Client: The target is a polyketide cyclase/dehydrase, with this sequence: MWTKSHTVITKEATKEQMWKLFTDVNNWHVWNNEIEFAKLEGKFEAGNHYLIQPRNGRTVKVKLIKVVENRQCLELGEFPLAKMYYEHIIEETPDGLKITSTITMTGLLSFLWVQLVVRKIASTMASHVQEQIKVASKLLV

The starting minibinder is: SKEEQIEEVKAFAREKAKTDPDAAEFLALSEANPDHPAMIKLALAAYEVISNESDDDGAYYRLVDYFSDATEELIEEVLENN

Folding the sequences together gives this model.
């Protein structure tokens, strides 16, 4: 098992704005130029999934494992003999909105997928969260 | 050679096993099943992973294609029998 977390505190966006950004799957391509398309199948709820195609990549399926409105979502991407969990937690604090993003890799081959792919994803978490905050701050909720 | 490639994979797994039980499980399965065709195929596929220094999305998708559903089912069969 391998895990990496990133935490930021911001006053630039509300929890409702961040939640809307995280869950408005079909519109992610509008502000994220790394996404060719994304499509939510059904509601953003545990047990459902979305499809996402990165630019220059193949469509992948992401399962929604846990969804607590305006607070938490846990997503699952499957690799050969490995599982990648991606979690967002949003908490209001006296210093601002605390946003924690966590990647967890499990499974027999997880150490291989960490080496090839997942360390790169983790290395860009901070910059991606800053862009998400910027976009979310402009949303009407 | 295949033998050298398999030994490089085991060495990589041994280093990762110091902090990762999943790598330790991989190493134990590989050492317990050195001649099983699925484990040989898995080790050679793992060698392709550790020998690539590409950080582009193309490397990711080539590796996903390499680990097809049929390959994954064979490896899961080894896991169930150990």
């Amino acid at each position: 098992m391998w895990t990496k977390s990133h935490t930021v505190i911001t006053k630039e966006a509300t929890k409702e704005q961040m939640w809307k950004l995280f869950t408005d799957v079909n519109n992610w391509h509008v502000w994220n130029n790394e996404i060719e398309f994304a499509k939510l199948e059904g509601k953003f709820e545990a047990g459902n999934h979305y499809l996402i195609q990165p630019r220059n990549g193949r469509t992948v399926k992401v399962k929604l494992i846990k969804v607590v409105e305006n607070r938490q979502c846990l997503e699952l991407g499957e690799f050969p003999l490995a599982k990648m969990y991606y979690e967002h937690i949003i908490e209001e604090t006296p210093d601002g909105l605390k946003i924690t993003s966590t990647i967890t890799m499990t499974g027999l081959l997880s150490f291989l997928w960490v080496q090839l792919v997942v360390r790169k994803i983790a290395s860009t978490m901070a910059s991606h969260v800053q862009e998400q905050i910027k976009v979310a701050s402009k949303l009407l909720v | 050679s295949k033998e050298e490639q398999i030994e490089e994979v085991k060495a990589f797994a041994r280093e990762k096993a110091k902090t990762d039980p999943d790598a330790a499980e991989f190493l134990a399965l590989s050492e317990a099943n050195p001649d099983h065709p699925a484990m040989i195929k898995l080790a050679l596929a793992a060698y392709e992973v550790i020998s690539n220094e590409s950080d582009d999305d193309g490397a990711y998708y080539r590796l996903v294609d390499y680990f097809s559903d049929a390959t994954e089912e064979l490896i899961e069969e080894v896991l169930e029998n150990n």

Consultant: All the structures and binding effects we discuss are computed predictions, not measurements.

Client: What does F12→L/F67→Y do to the binder?

Consultant: Predicted affinity decreases sharply. In the parent sequence, F12 in helix 1 rests against the target's F111 and Q115, and F67 in helix 4 against its P80 and L109. Leucine offers less surface and tyrosine brings a hydroxyl to a greasy patch. Either could hurt, but the design yields no reliable pose to check.

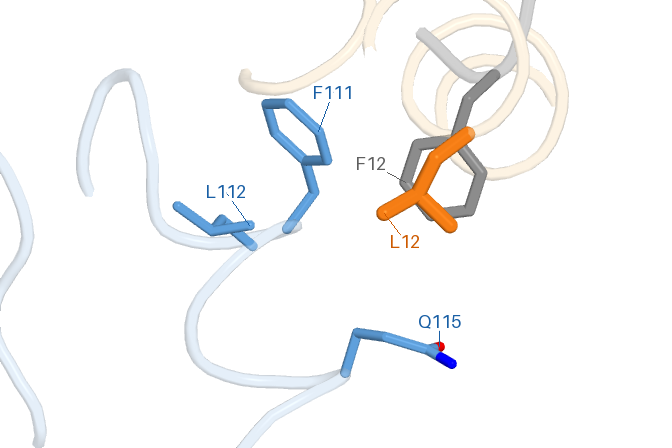
F12→L beside target F111, L112 and Q115, with the old side chain gray, the new one orange and the target's residues blue. The close-ups each come from a single predicted structure, whose polar contacts are dashed; the text counts only contacts that most of the models share.

Client: And F12→W/E25→R?

Consultant: Predicted binding is essentially unchanged, so the parent sequence stays. W12 keeps the old contacts and adds target L112, while R25 in helix 2 lies against target L108 as glutamate did, presumably through its carbon stem. Elsewhere, binder D20 stops packing on target M1, and binder D22 loses its hydrogen bond to target G107. Gains and losses may cancel.

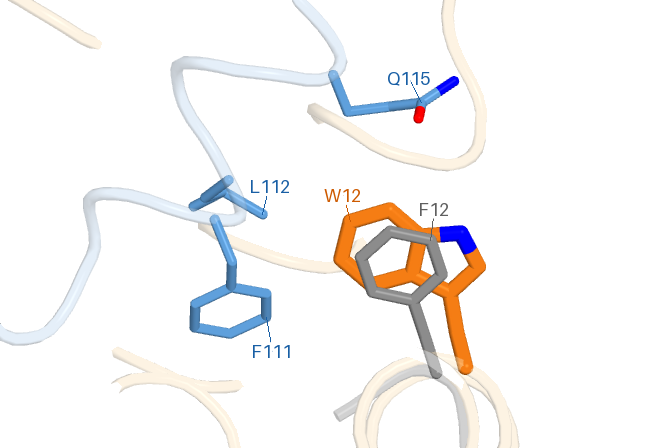
F12→W with target F111, L112 and Q115.

Client: How about A13→F/D20→I?

Consultant: The calculation strongly disfavors it and cannot place the binder with confidence. Binder A13 sits against target F111, where a ring may not fit. D20, in a loop, hydrogen-bonds to the backbone of target M1, which an isoleucine side chain cannot do.

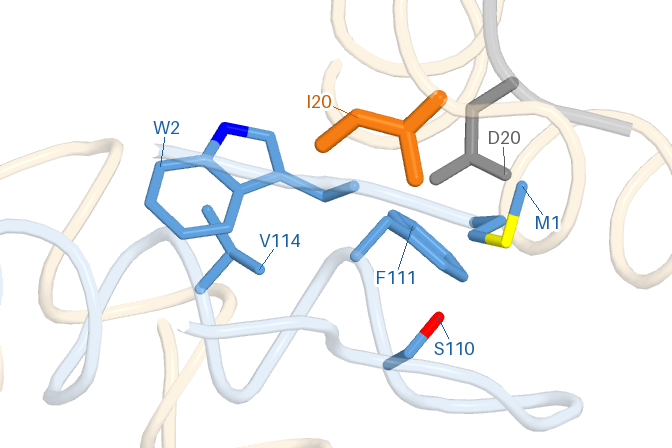
D20→I, laid onto the parent's pose, near target M1, S110 and F111.

Client: What happens with F26→H/V64→A?

Consultant: It comes out far behind in the prediction, without a dependable pose. The binder's F26, in helix 2, contacts target L108, L109 and F111, and histidine is probably too small and polar for that hydrophobic cluster. Binder V64 only grazes target W113, though its trimming may contribute.

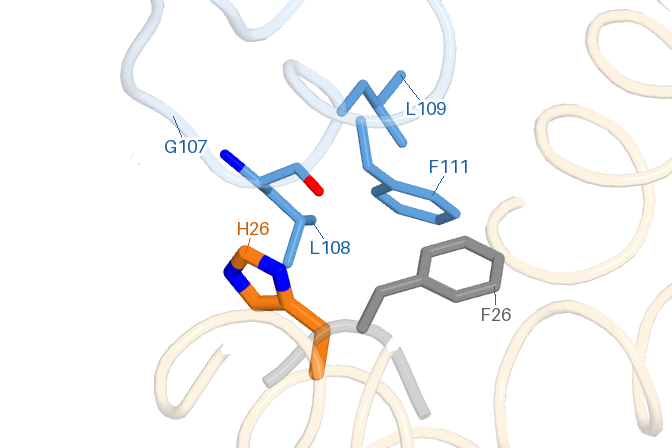
F26→H, superimposed on the parent's pose, with target L108, L109 and F111.

Client: What about A46→N/E72→R?

Consultant: Predicted affinity is much lower, and the binding geometry is uncertain. Binder A46, in helix 3, meets target L112, so asparagine would press a larger, polar group against a leucine. The charge reversal falls at a position that just brushes target P80, and its share is unknown.

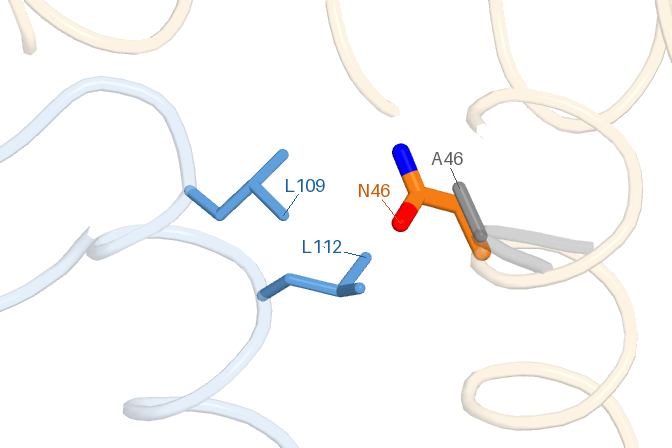
A46→N with target L109 and L112.

Client: How does A23→W/D65→E fare?

Consultant: Predicted binding is greatly reduced, and no convincing complex emerges. Binder A23, in helix 2, lies against target F111, where tryptophan likely lacks room. Binder D65, in helix 4, forms a salt bridge with target R58; glutamate preserves the charge but changes the reach.

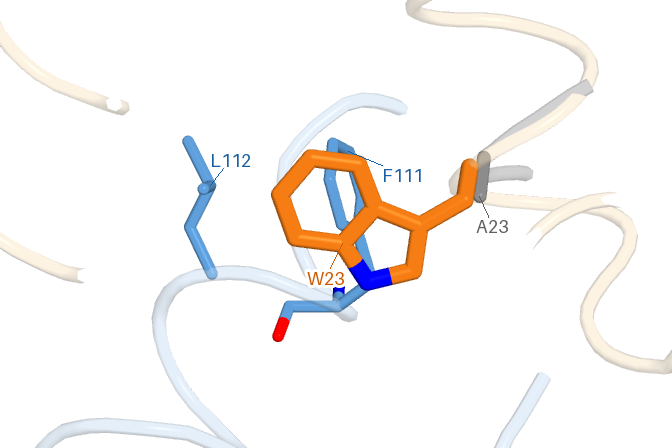
A23→W, placed on the parent's pose, beside target F111 and L112.

Client: Suppose the pair is A23→W/F26→V?

Consultant: That is heavily disfavored by the calculation, with no trustworthy pose. Both binder positions touch target F111, and shrinking one apparently does not make up for enlarging the other. Valine also gives up the ring that reaches target L108 and L109.

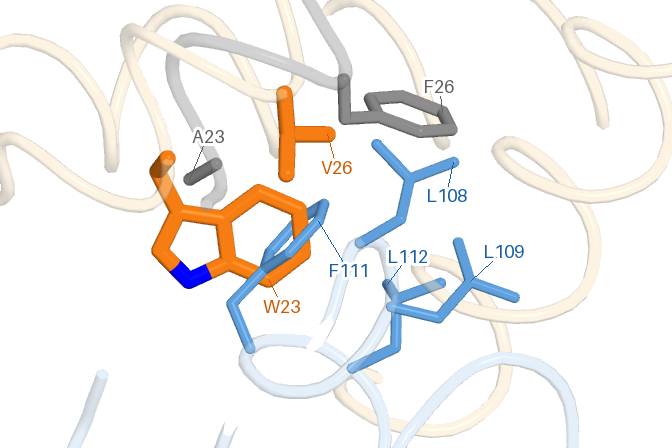
F26→V/A23→W, overlaid on the parent's pose, with target L108, L109, F111 and L112.

Client: And F26→M/D57→N?

Consultant: Predicted affinity falls steeply, leaving the binder's placement unresolved. Methionine is hydrophobic but flexible, so it may not replace a flat ring against target L108, L109 and F111. Binder D57 hardly meets target N56, yet removing its charge could matter too.

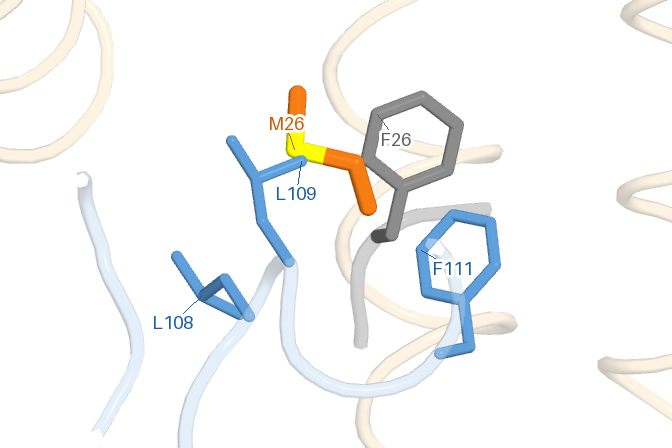
F26→M with target L108, L109 and F111.

Client: What comes of A13→R/D65→L?

Consultant: The design trails far behind in the prediction and has no credible pose. Arginine puts bulk and charge where the binder's alanine met target F111, and leucine cannot form the salt bridge to target R58. Either is a plausible cause.

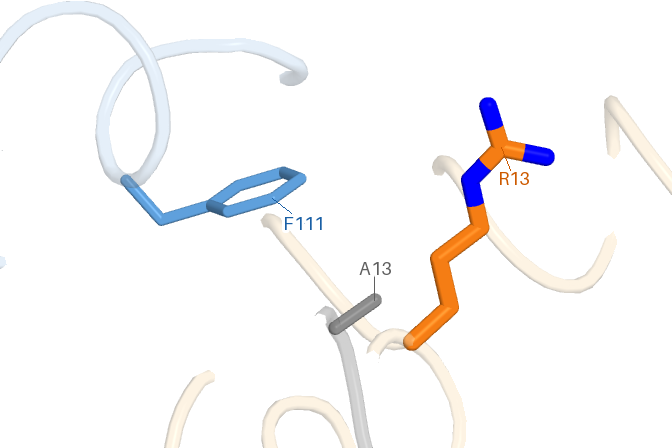
A13→R beside target F111.

Client: How about F26→V/L42→E?

Consultant: Predicted binding is severely reduced, with no firm pose. Binder F26 and L42, the latter in helix 3, both cover target L109. Shortening one and charging the other probably spoils that hydrophobic seal.

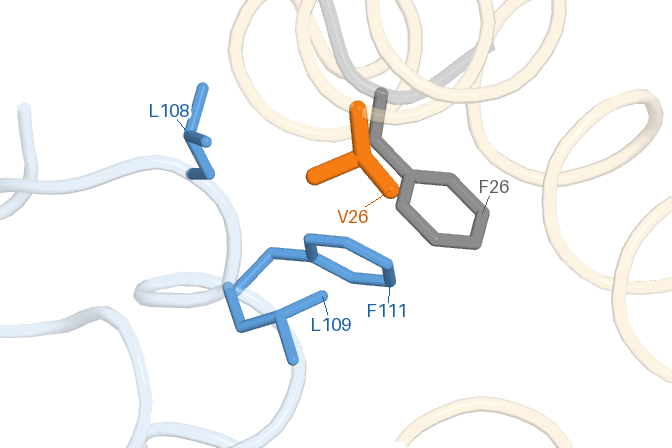
F26→V with target L108, L109 and F111.

Client: What does A23→T/Y61→S give?

Consultant: Predicted affinity decreases, and the pose is doubtful. Binder Y61, in helix 4, lies along target G57 and R58 and hydrogen-bonds to the R58 backbone; serine is probably too short for either job. Threonine also adds a branched, polar side chain beside target F111.

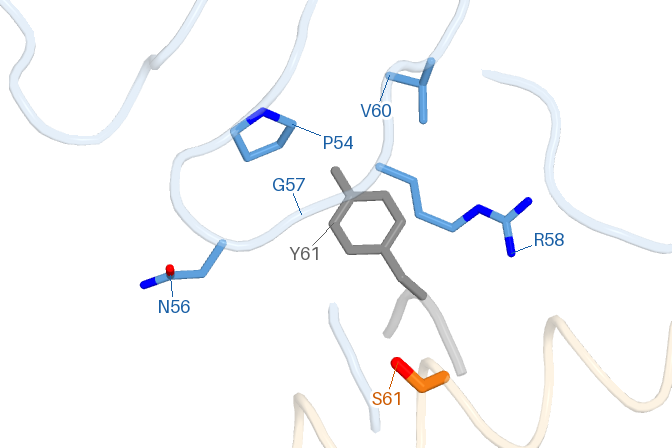
Y61→S with target N56, G57 and R58.

Client: And I50→D/D65→S?

Consultant: Predicted affinity is far lower, with no reliable model of the complex. Serine removes the binder's salt bridge to target R58. I50, in binder helix 3, only skims target L112, but aspartate would put a charge near that leucine and might unsettle the binder's own packing.

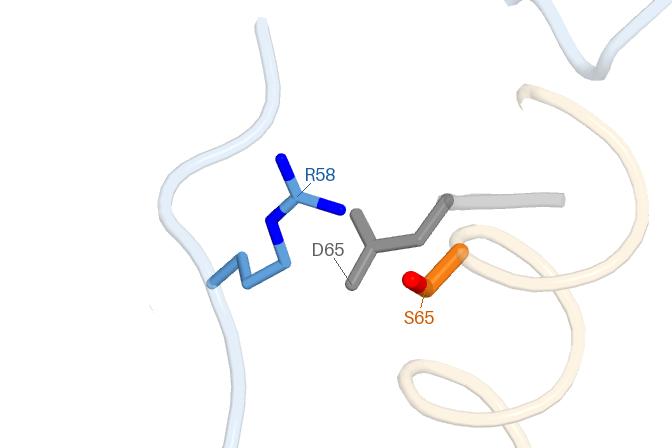
D65→S beside target R58.

Client: What about F67→R/E76→K?

Consultant: It comes out behind in the prediction. Binder R67 still touches target P80 but loses L109, suggesting that arginine is a poor substitute for the hydrophobic ring. Binder Y61 also loses its hydrogen bond to target R58. Position 76 has no lasting target contact before or after.

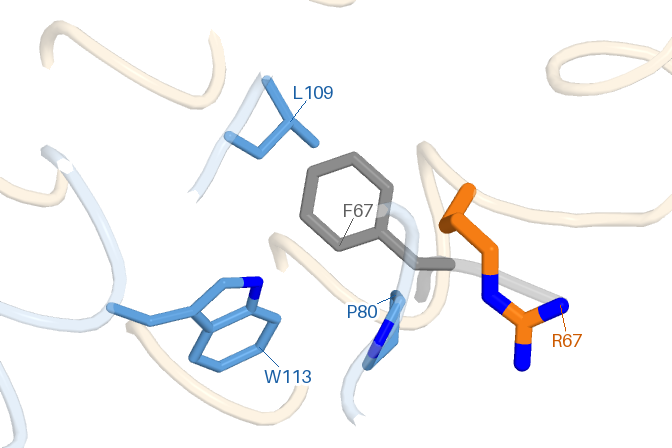
F67→R with target P80, L109 and W113.

Client: How does A23→S/E25→D do?

Consultant: Predicted binding is reduced. Binder S23 stays against target F111, though it is more polar than alanine, while the shorter D25 scarcely reaches target L108. Binder D20 also stops packing on target M1. Thinner hydrophobic coverage may explain the decline.

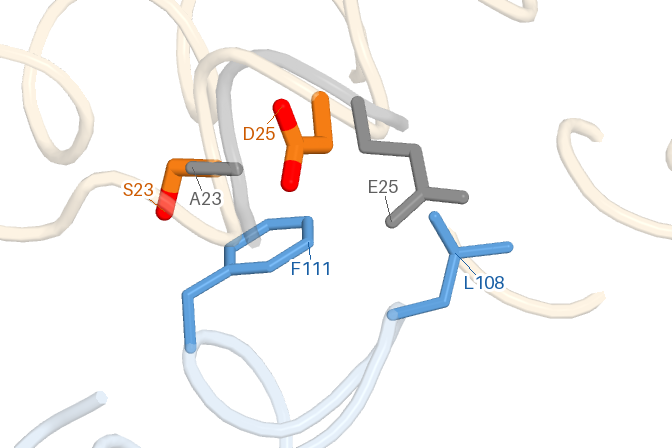
A23→S/E25→D with target L108 and F111.

Client: What happens with Y60→K/S68→R?

Consultant: Predicted affinity increases greatly, and this becomes the parent sequence. Both mutations are in binder helix 4. Y60 lay against target F79, W113 and V117, whereas K60 meets L116. S68 had no steady partner, but R68 is long enough to pack on target P80 and hydrogen-bond to the backbone of target E78.

Nearby contacts shift too. Binder D57 gains a salt bridge with target K120, V49 reaches target W113, and N52 reaches target L116, while binder Y61 lets go of target R58 and L63 of target W113. The helix may seat better overall, but neither mutation can be credited alone.

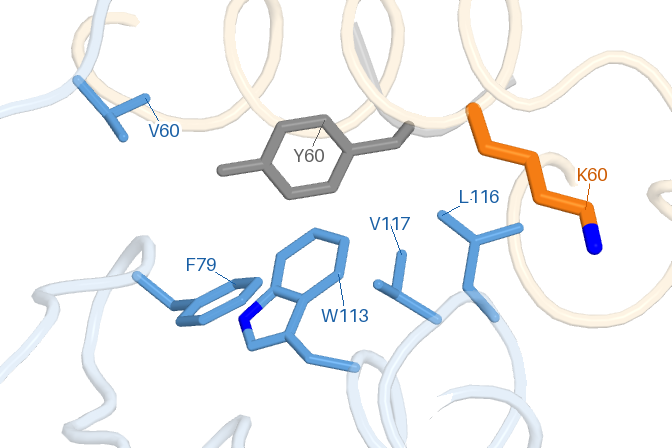
Y60→K with target F79, W113, L116 and V117.

Client: And F26→Y/F67→L?

Consultant: The calculation strongly disfavors this against the new parent sequence and settles on no clear pose. Tyrosine adds a hydroxyl by target L108, L109 and F111. Leucine shrinks the binder side chain that now spans target P80, L109 and W113. Both sites may prefer phenylalanine.

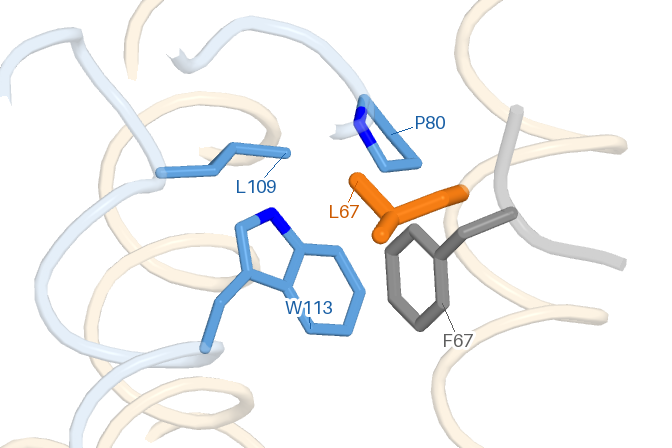
F67→L, laid onto the parent's pose, with target P80, L109 and W113.

Client: What does A28→R/E72→L do?

Consultant: It comes out ahead in the prediction and is carried forward as the parent sequence. Binder E72 was touching target L81; L72 rests on P80, plausibly a better match for that nonpolar loop. Position 28, in helix 2, has no steady target contact either way, though an indirect effect is possible.

Binder F12, D22 and Y61 pick up target L112, L108 and N56, respectively. Meanwhile, binder D20's packing and D22's hydrogen bond with target M1 disappear, as does V49's contact with target L112.

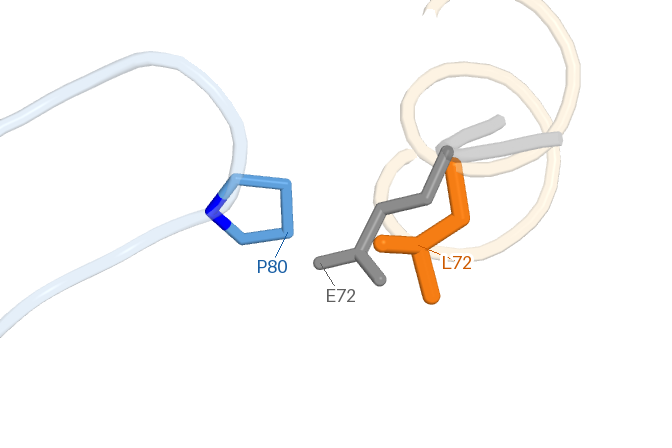
E72→L beside target P80, with the old binder laid onto the new pose.

Client: How about D22→N/D55→V?

Consultant: Predicted affinity is lower. Binder N22, in helix 2, retains aspartate's hydrogen bond to the target G107 backbone and its packing on G107 and L108. Loop position 55 has no steady target contact in either form. The design sheds negative charge, but the contacts do not explain the loss.

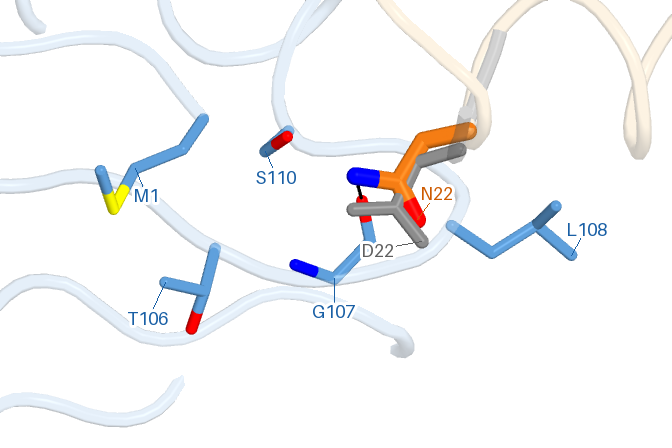
D22→N with target G107, L108 and S110.

Client: And D22→N/T71→S?

Consultant: Predicted binding is greatly reduced. N22 keeps its contacts and adds a hydrogen bond to target S110. However, binder T71 in helix 4 nestled among target P80, L81 and L109, and serine, lacking the methyl group, holds none of them. Binder V64 and F67 lose target L116, and D20 its hydrogen bond to target M1, despite new packing by binder L29, K60 and Y61. The missing methyl is a likely culprit, though D22→N may contribute.

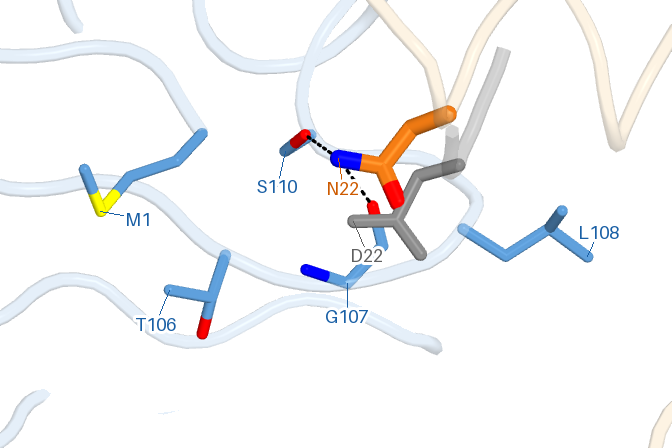
D22→N with target M1, G107, L108 and S110.

Client: Which design is best overall?

Consultant: The one carrying A28→R/Y60→K/S68→R/E72→L, with a confidently modelled interface and predicted affinity far above the start. Its sequence is: SKEEQIEEVKAFAREKAKTDPDAAEFLRLSEANPDHPAMIKLALAAYEVISNESDDDGAKYRLVDYFRDATLELIEEVLENN

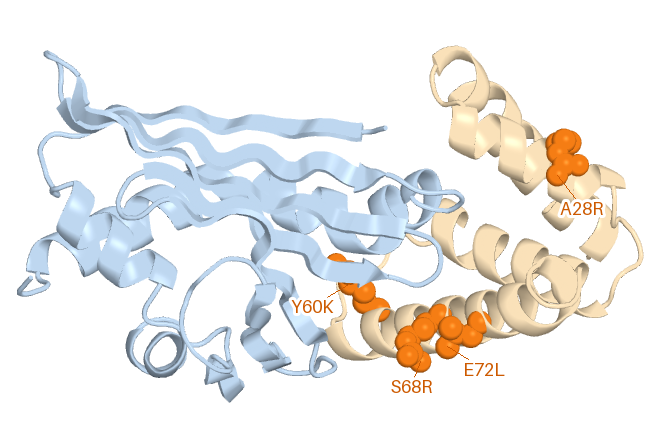
The whole final complex, with the target pale blue, the binder pale orange and the side chains that differ from the start as orange spheres.

Client: So what does this target want from a binder?

Consultant: The predictions favor hydrophobic coverage of the target's L108, L109, F111, L112, W113 and L116, plus its P80 and L81. On the binder, that means phenylalanine at 26 and 67, a large aromatic at 12, alanine at the close contacts 13, 23 and 46, and leucine at 42. Helix 4 does best with K60 and R68 together, and with T71 and L72 against the P80 loop.

Around the edge, they favor binder D20 and D22 for hydrogen bonds to the target backbone, a long side chain at 25, Y61 along the target's N56 and G57, and D65 opposite its R58.

They disfavor designs that crowd the alanine sites, put polar groups into the hydrophobic patch, shrink the rings or T71, or drop the R58 salt bridge. Since every design changes a pair of residues, each single-position preference remains an inference.